# Changes to a minibinder against an archease domain-containing protein

The target was an archease domain-containing protein from the Parcubacteria group.

Target sequence: MKDGYDITEGVRGFRLRVWGRDERELFSRALLGLAAVMRPDVAPSSGKAVRVRVHIRGDNWAETLLNFLRHAAFECEMQGAVFSAMDIIELGPNEIECELVGKTVERFEEEIDHIHCLSEGIRKTPERLEVELRAAVL

Starting binder sequence: RRRERRRELLRDYSEARDRPGLLIEADIREAFDSEGRPLASARFVPVVVIRIPRDGEPIADPAGDTPVVEVVGASFEDALREALDEARAILAAR

Modelled complex:
């Protein structure tokens, strides 16, 4: 996969594997992967632009990532939009502050129930960071 | 069905933002035990915060002295449901 994430369908959920050269890429690609689970076939020109400022905290990189994705998924439903991009304001092991960028949609293909980490946190290799997540759906 | 209940909740949320104009935010906050110490596990939890406008007055200052409902939940959905219920109870008592 060239896109920095890979989605595998399972029983009432999806396995989302994400990789990036650094944490900035990892978070951005995780958001993109989550968006693809919720609405894989959104036409690029449809919907109205939506932006939402969020500030998420955690105890470490992996928890901060999980909390970020949980919040982003719920924010999608609250706004009736899919956020596949963001402008990062602050990013560290204990926080992400950003502006989520997306477009309104009429419906979601999947509605996220919960998200958890399958891997032992974020793994570092010489080439990249990796994480494996499960997104359970309704 | 869980899906239908989720969709109904989000419609209620949208209506509450329009009228009476609740300010509703989702947040992740540090959780504390009854002794005021951070919890050892599940340290960061979903929270929904609702600021309620005073009668006839839009909320001008989010840090001001408007009534506030804060609810911690097992999920954002749970927190939002409880927070909206509490906010509506406050409004009904006016």
């Amino acid at each position: 996969m060239k896109d920095g994430y890979d989605i595998t369908e399972g029983v009432r959920g999806f396995r989302l594997r994400v990789w990036g050269r650094d944490e900035r890429e990892l978070f951005s690609r995780a958001l993109l992967g989550l968006a693809a689970v919720m609405r894989p076939d959104v036409a690029p020109s449809s919907g109205k632009a939506v932006r939402v400022r969020v500030h998420i905290r955690g105890d470490n990189w992996a928890e901060t990532l999980l909390n970020f994705l949980r919040h982003a998924a719920f924010e999608c439903e609250m706004q009736g939009a899919v956020f596949s991009a963001m402008d990062i304001i602050e990013l560290g092991p204990n926080e992400i502050e950003c502006e989520l960028v997306g477009k309104t949609v009429e419906r979601f293909e999947e509605e996220i129930d919960h998200i958890h980490c399958l891997s032992e946190g974020i793994r570092k290799t010489p080439e990249r960071l990796e994480v494996e997540l499960r997104a359970a759906v309704l | 069905r869980r899906r239908e209940r989720r969709r109904e909740l989000l419609r209620d949320y949208s209506e509450a933002r329009d009228r009476p104009g609740l300010l509703i935010e989702a947040d992740i906050r540090e959780a504390f035990d009854s002794e005021g110490r951070p919890l050892a596990s599940a340290r960061f939890v979903p929270v929904v915060v609702i600021r309620i406008p005073r009668d006839g007055e839009p909320i001008a200052d989010p840090a001001g002295d408007t009534p506030v409902v804060e609810v911690v939940g097992a999920s954002f959905e749970d927190a939002l449901r409880e927070a909206l219920d509490e906010a509506r109870a406050i409004l009904a008592a006016r």

All structures and shifts in binding were predicted by computation, and none was checked by measurement.

Design 1. The change F44->Y fell in the binder's second strand, where F44 lay against target R57, G58 and D59. The variant was predicted to bind about as tightly as the starting design, which remained the current lead. Tyrosine touched the same residues, suggesting that the ring did the work and the hydroxyl added little.

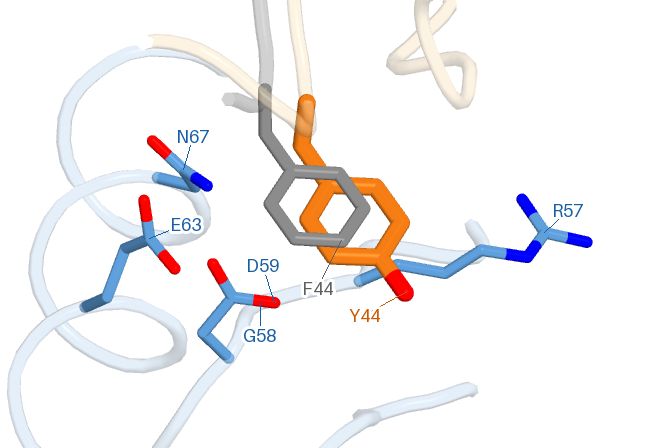
F44->Y beside target R57, G58, D59, E63 and N67, with the old side chain gray, the new one orange and the target's residues blue. Dashes in these pictures mark polar contacts in a single prediction; only those that persist from model to model count as bonds in the text.

Design 2. A26->M and F76->M were made together. A26, in the binder's first strand, grazed target H71 and M78, while F76, in its second helix, rested on target H71 and F74. The pair was judged a likely major setback and was dropped. No reliable binding geometry emerged. Crowding at position 26 or loss of the ring at 76 could each have been responsible.

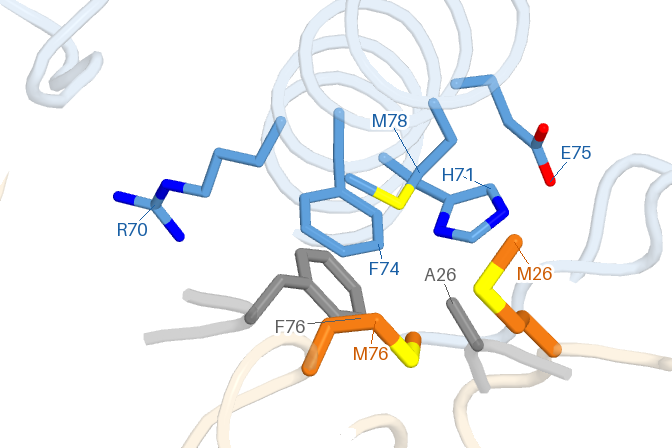
A26->M and F76->M with target R70, H71, F74, E75 and M78.

Design 3. L10->R replaced a leucine in the binder's first helix that touched target E77 and M78. With this change, the modelled complex seemed more tightly bound, and the design became the current lead. Arginine kept both contacts and formed a salt bridge with target E111, which binder R3 relinquished. Elsewhere, binder A26 settled against target H71, binder E77 met target F74, and binder I28 gained a backbone hydrogen bond to target R57. Arginine probably suited the site because its hydrocarbon stem could stand in for leucine while its charged tip reached an acidic neighbor.

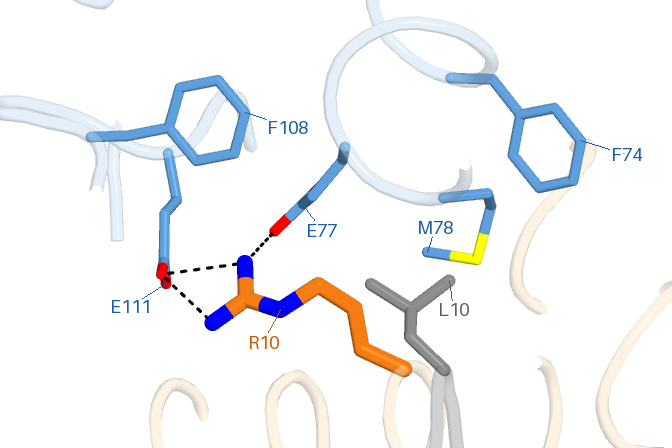
L10->R with target F74, E77, M78, F108 and E111.

Design 4. F44->Y was combined with E77->D. F44 lay along target R57 to D59, and binder E77, in the second helix, touched target F74 close to the like charge of target E77. Engineered into the current lead, the pair greatly loosened predicted binding and was discarded. Y44 hydrogen-bonded to target D59 and reached E63 but left R57, while D77 hardly reached target F74. Binder I28 also lost its hold on target I56 and R57. Since tyrosine alone had been neutral in the starting design, the shorter aspartate was the likelier cause, though it was not tested separately.

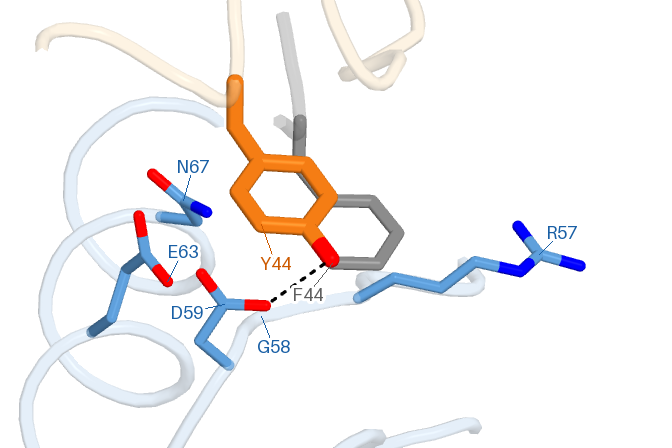
F44->Y with target R57, G58, D59, E63 and N67.

Design 5. D27->G removed a first-strand side chain that only brushed target H55, R57 and H71. The variant's predicted grip was tighter than before, and it became the current lead. Glycine made no lasting contact, but neighboring A26 gained a backbone hydrogen bond to target H71, while I28 lost its bond to target R57. A more flexible strand may have settled better against the target's helix, although this exchange of bonds did not by itself explain the gain.

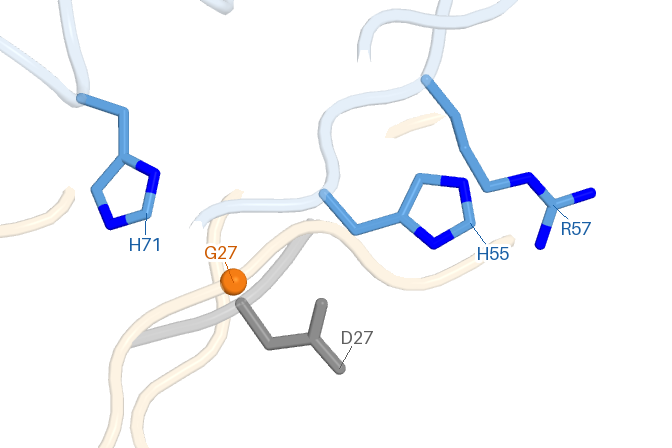
D27->G with target H55, R57 and H71.

Design 6. E30->D shortened a first-strand residue that formed a salt bridge with target R57. The computation classed this variant as affinity-lowering, and it was set aside. Aspartate scarcely reached R57, and the backbone bond from binder A26 to target H71 disappeared. With the charge unchanged, the bridge apparently depended on glutamate's extra length.

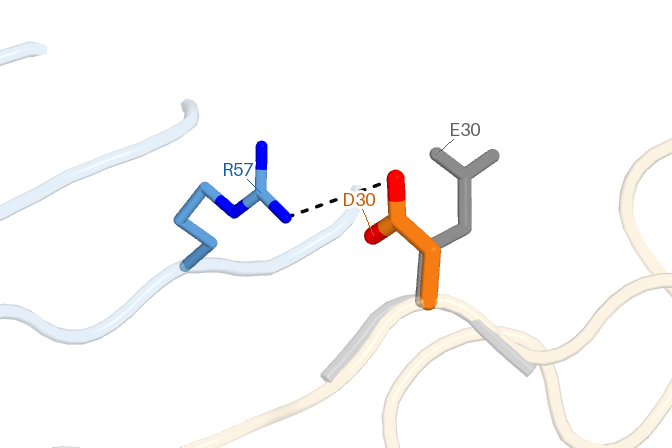
E30->D with target R57.

Design 7. R17->G altered a residue of the binder's first helix that hydrogen-bonded to target Q79. This binder was predicted to hold the target more loosely, so R17 stayed. Glycine offered no persistent contact. The lost bond was a plausible cause, as was glycine's tendency to destabilize helices.

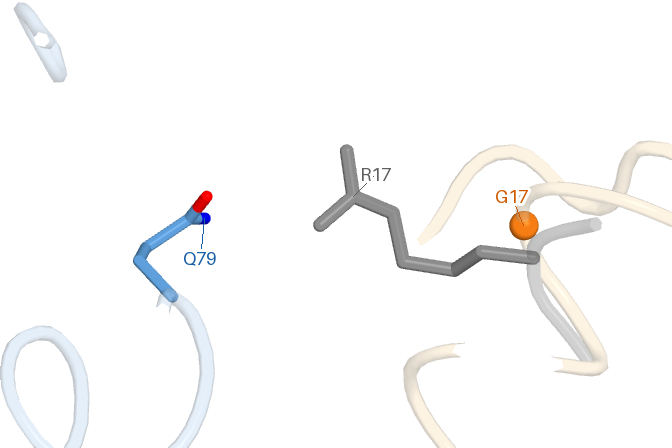
R17->G with target Q79.

Design 8. F76->I replaced the binder ring that lay against R70, H71 and F74 on the target's helix. The predictions made it a likely severe setback, and it was not kept. The binder could not be placed with confidence. Hydrophobicity alone was evidently insufficient, perhaps because a short, branched side chain could not cover the same surface as a flat ring.

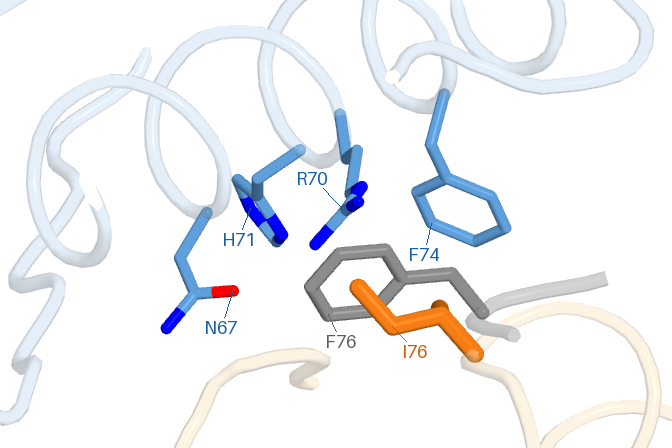
F76->I with target N67, R70, H71 and F74.

Design 9. F76->N put a small polar residue at the same site, facing target R70, H71 and F74. The computed complex seemed far more loosely bound, and the current lead stood. Asparagine hydrogen-bonded to H71 and still touched F74, but no longer met R70. Binder R10 lost salt bridges to target E77 and E111, and binder R2 left target L138. The new bond apparently could not replace the broad aromatic contact.

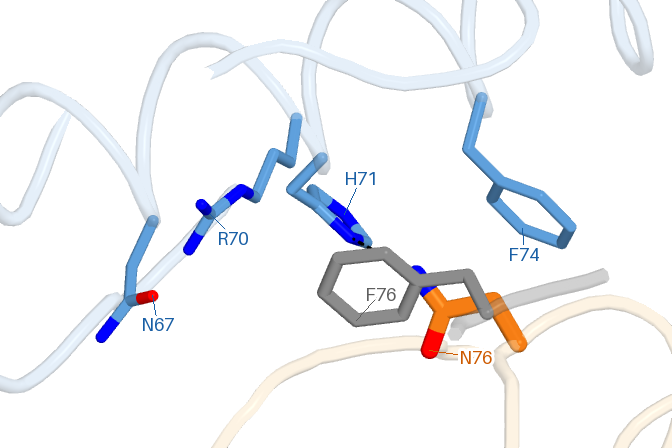
F76->N with target N67, R70, H71 and F74.

Design 10. I28->L was paired with L80->V. Binder I28 touched target I56 and N67, while L80, in the second helix, touched target F74 and M78. Introduced into the current lead, the two changes sharply weakened predicted binding and were dropped. No dependable model of the complex resulted. Both kept their hydrophobic character, so altered shape or reach may have mattered, but the effect could not be assigned to either.

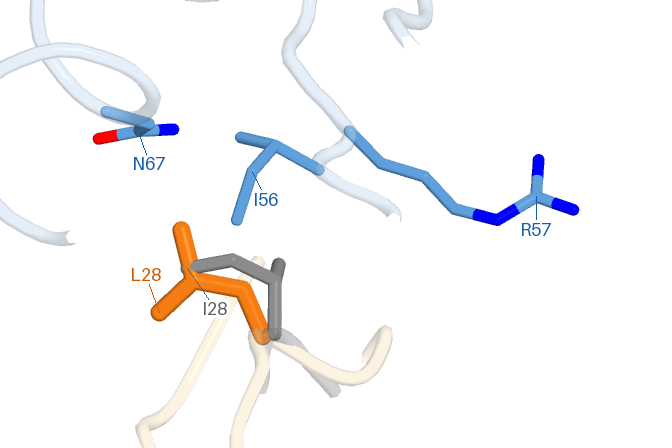
I28->L with target I56, R57 and N67.

Design 11. A26->T enlarged a binder residue that sat against target H71 and F74 and bonded to H71 through its backbone. The variant's modelled grip was looser than before, and alanine was retained. Threonine hydrogen-bonded to target H71 and E75 and still touched F74, but binder R10 lost its salt bridge to target E77. The branched side chain may have disturbed a close fit by more than its polar bonds repaid.

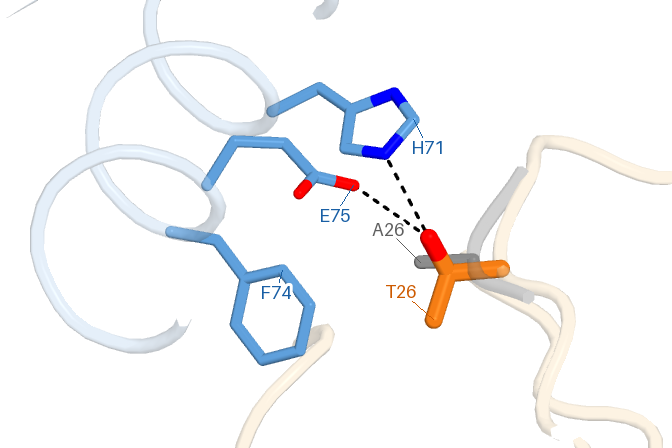
A26->T with target H71, F74 and E75.

Design 12. L9->F changed a leucine in the binder's first helix that leaned on target M78. The variant was predicted to be strongly affinity-lowering and was not carried forward. Its position on the target was uncertain, so no new contacts could be read. The rigid ring may have been too bulky for the space beside M78.

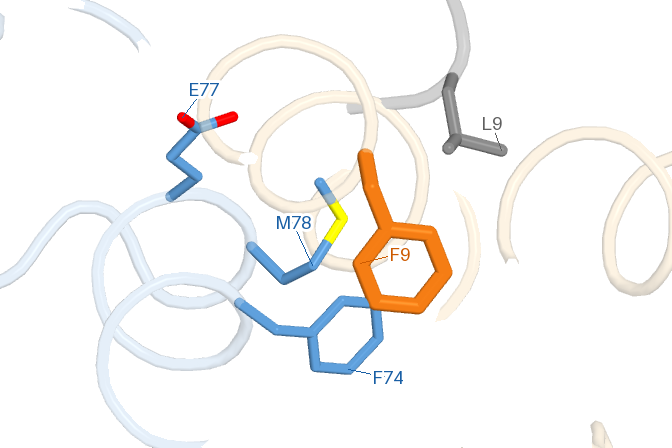
L9->F, overlaid on the current lead's pose, with target F74, E77 and M78.

Design 13. F44->P accompanied E77->D. Binder F44 covered target R57 to D59, and binder E77 touched target F74. This binder was expected to hold the target far more loosely and was discarded. The modelling found no convincing arrangement. Proline lacks both an aromatic ring and a backbone NH and fits strands poorly, but aspartate had also been present in design 4, so neither could be singled out.

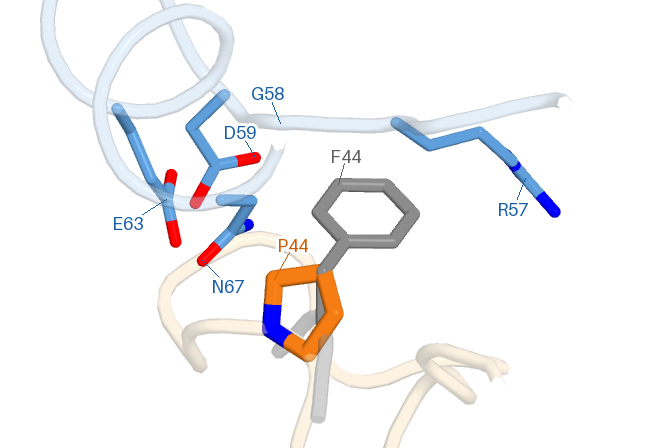
F44->P, overlaid on the current lead's pose, with target R57, G58, D59, E63 and N67.

Design 14. Y13->L was made with F76->I. Y13, in the binder's first helix, touched target M78, and F76 met target R70, H71 and F74. The combination was a likely large setback by prediction, and the current lead was unchanged. No trustworthy placement was obtained. F76->I had done the same alone, so little could be learned about position 13.

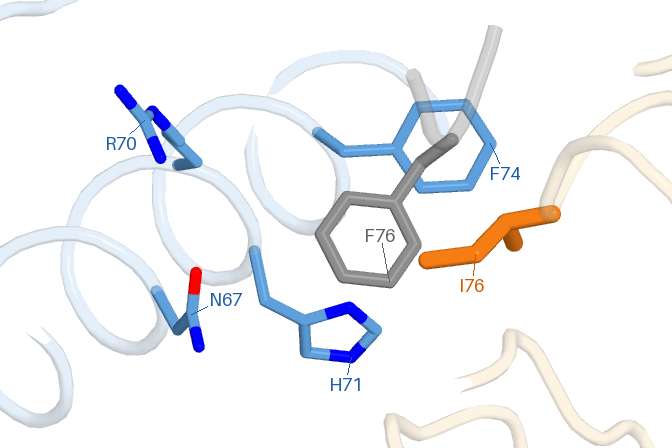
F76->I with target N67, R70, H71 and F74.

Design 15. R2->H was joined by A26->W. R2, in the binder's first helix, formed a salt bridge with target D113 and touched L138, although it lay near the like-charged target R12. A26 nestled against target H71 and F74. With both changes, the predicted complex seemed much more loosely bound, and neither was kept. The binding geometry was unresolved. Tryptophan may have overfilled the alanine's site, and the largely uncharged histidine would be a poor partner for D113.

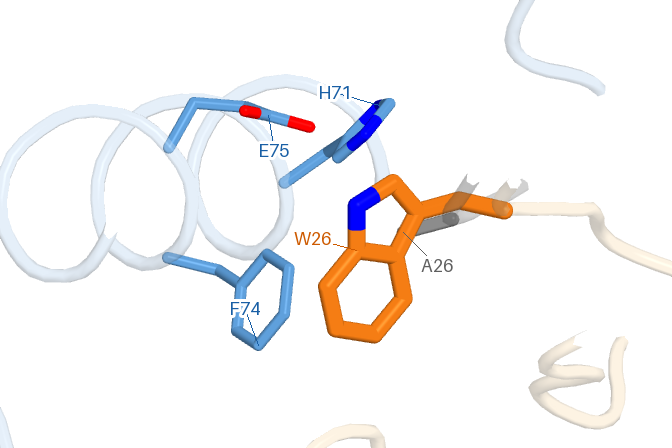
A26->W, overlaid on the current lead's pose, with target H71, F74 and E75.

Design 16. R2->H was next paired with A26->G, again altering the binder's contacts with target D113 and L138 and with H71 and F74. Built into the current lead, the pair markedly loosened computed binding and was dropped. H2 made no stable contact, and G26 only skimmed H71 and F74. The binder shifted, and its R10 lost the salt bridges to target E77 and E111 while gaining a bond to the backbone of target E77. Losing either the arginine's charge or the alanine's methyl could have unseated it.

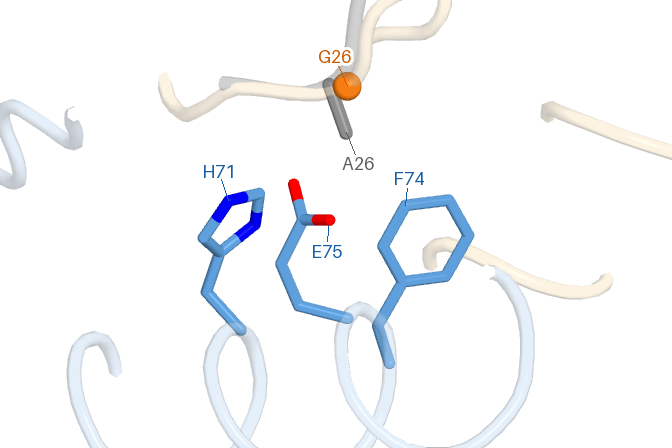
A26->G with target H71, F74 and E75.

Design 17. I28->T was combined with A42->K. Binder I28 touched target I56 and N67, whereas A42, in a binder loop, had no regular partner. The variant's predicted grip was tighter than before, and it became the current lead. T28 hydrogen-bonded to the backbone of target R57 and stayed against N67. K42 lay against target D59, which lost its salt bridge to binder R43, and binder F44 gained backbone hydrogen bonds with target E63 and N67. Threonine's hydroxyl and a lysine near an acidic loop both plausibly suited this polar surface, but their contributions were not separated.

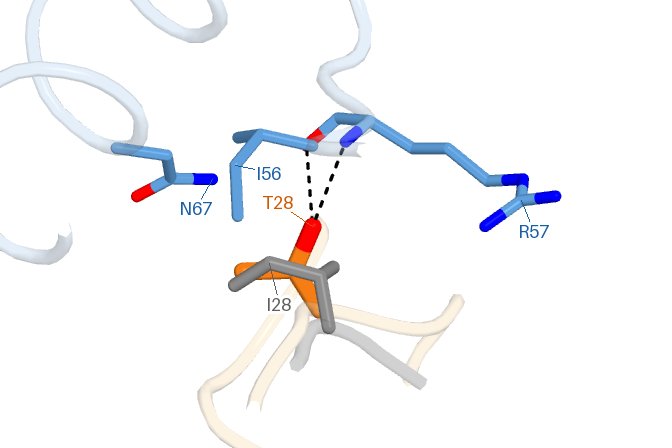
I28->T with target I56, R57 and N67.

Design 18. E77->M replaced the binder glutamate that touched target F74 and lay near target E77. The variant was classed as affinity-preserving in the predictions, and the current lead was retained. Methionine contacted target F74, E77 and M78, and binder T28 reached target I56, but binder L9 lost M78. Relief of charge repulsion may have been offset by that loss, or the repulsion may have mattered little.

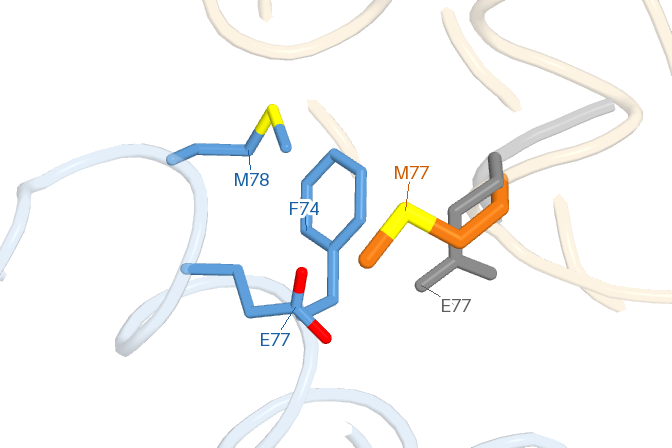
E77->M with target F74, E77 and M78.

The best overall was design 17, carrying L10->R, D27->G, I28->T and A42->K. It was predicted to bind far better than the starting design, with a confidently modelled interface.

Final binder sequence: RRRERRRELRRDYSEARDRPGLLIEAGTREAFDSEGRPLASKRFVPVVVIRIPRDGEPIADPAGDTPVVEVVGASFEDALREALDEARAILAAR

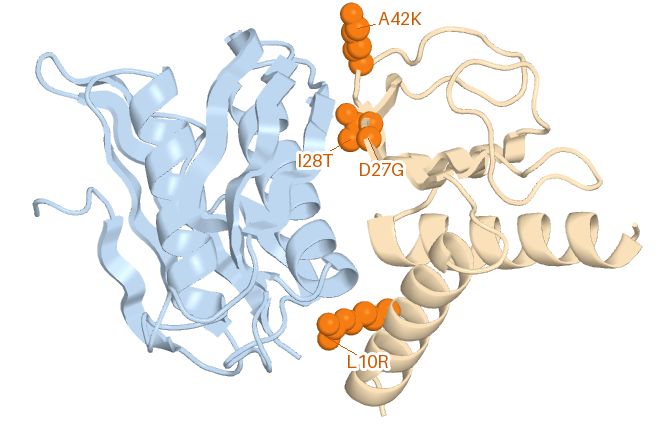
The whole final complex, with the target pale blue, the binder pale orange and the side chains that differ from the start as orange spheres.

The predictions favored a binder that fitted closely around target H71, F74 and M78. Phenylalanine at binder position 76 had the clearest support, along with a small alanine at 26 and glycine beside it at 27. Binder L9, Y13 and L80 surrounded target M78, and a long side chain, glutamate or methionine, served at 77.

Around this center, the predictions favored long, basic residues on the first helix: R10 beside target E77 and M78, and R17 for target Q79. Binder R2 and R6 bridged to target D113 and E77, though neither was tested alone. Along the target's R57 to D59 stretch, the preferred binder had glutamate at 30, an aromatic ring at 44, and T28 together with K42.

The predictions disfavored replacing F76, adding bulk at 9 or 26, shortening E30 and stripping the side chain from 17. With less certainty, because they appeared only in pairs, they also disfavored H2, G26, L28, P44, D77 and V80 in the binder. New hydrogen bonds did not compensate where existing close contacts or salt bridges were lost in designs 4, 9 and 11.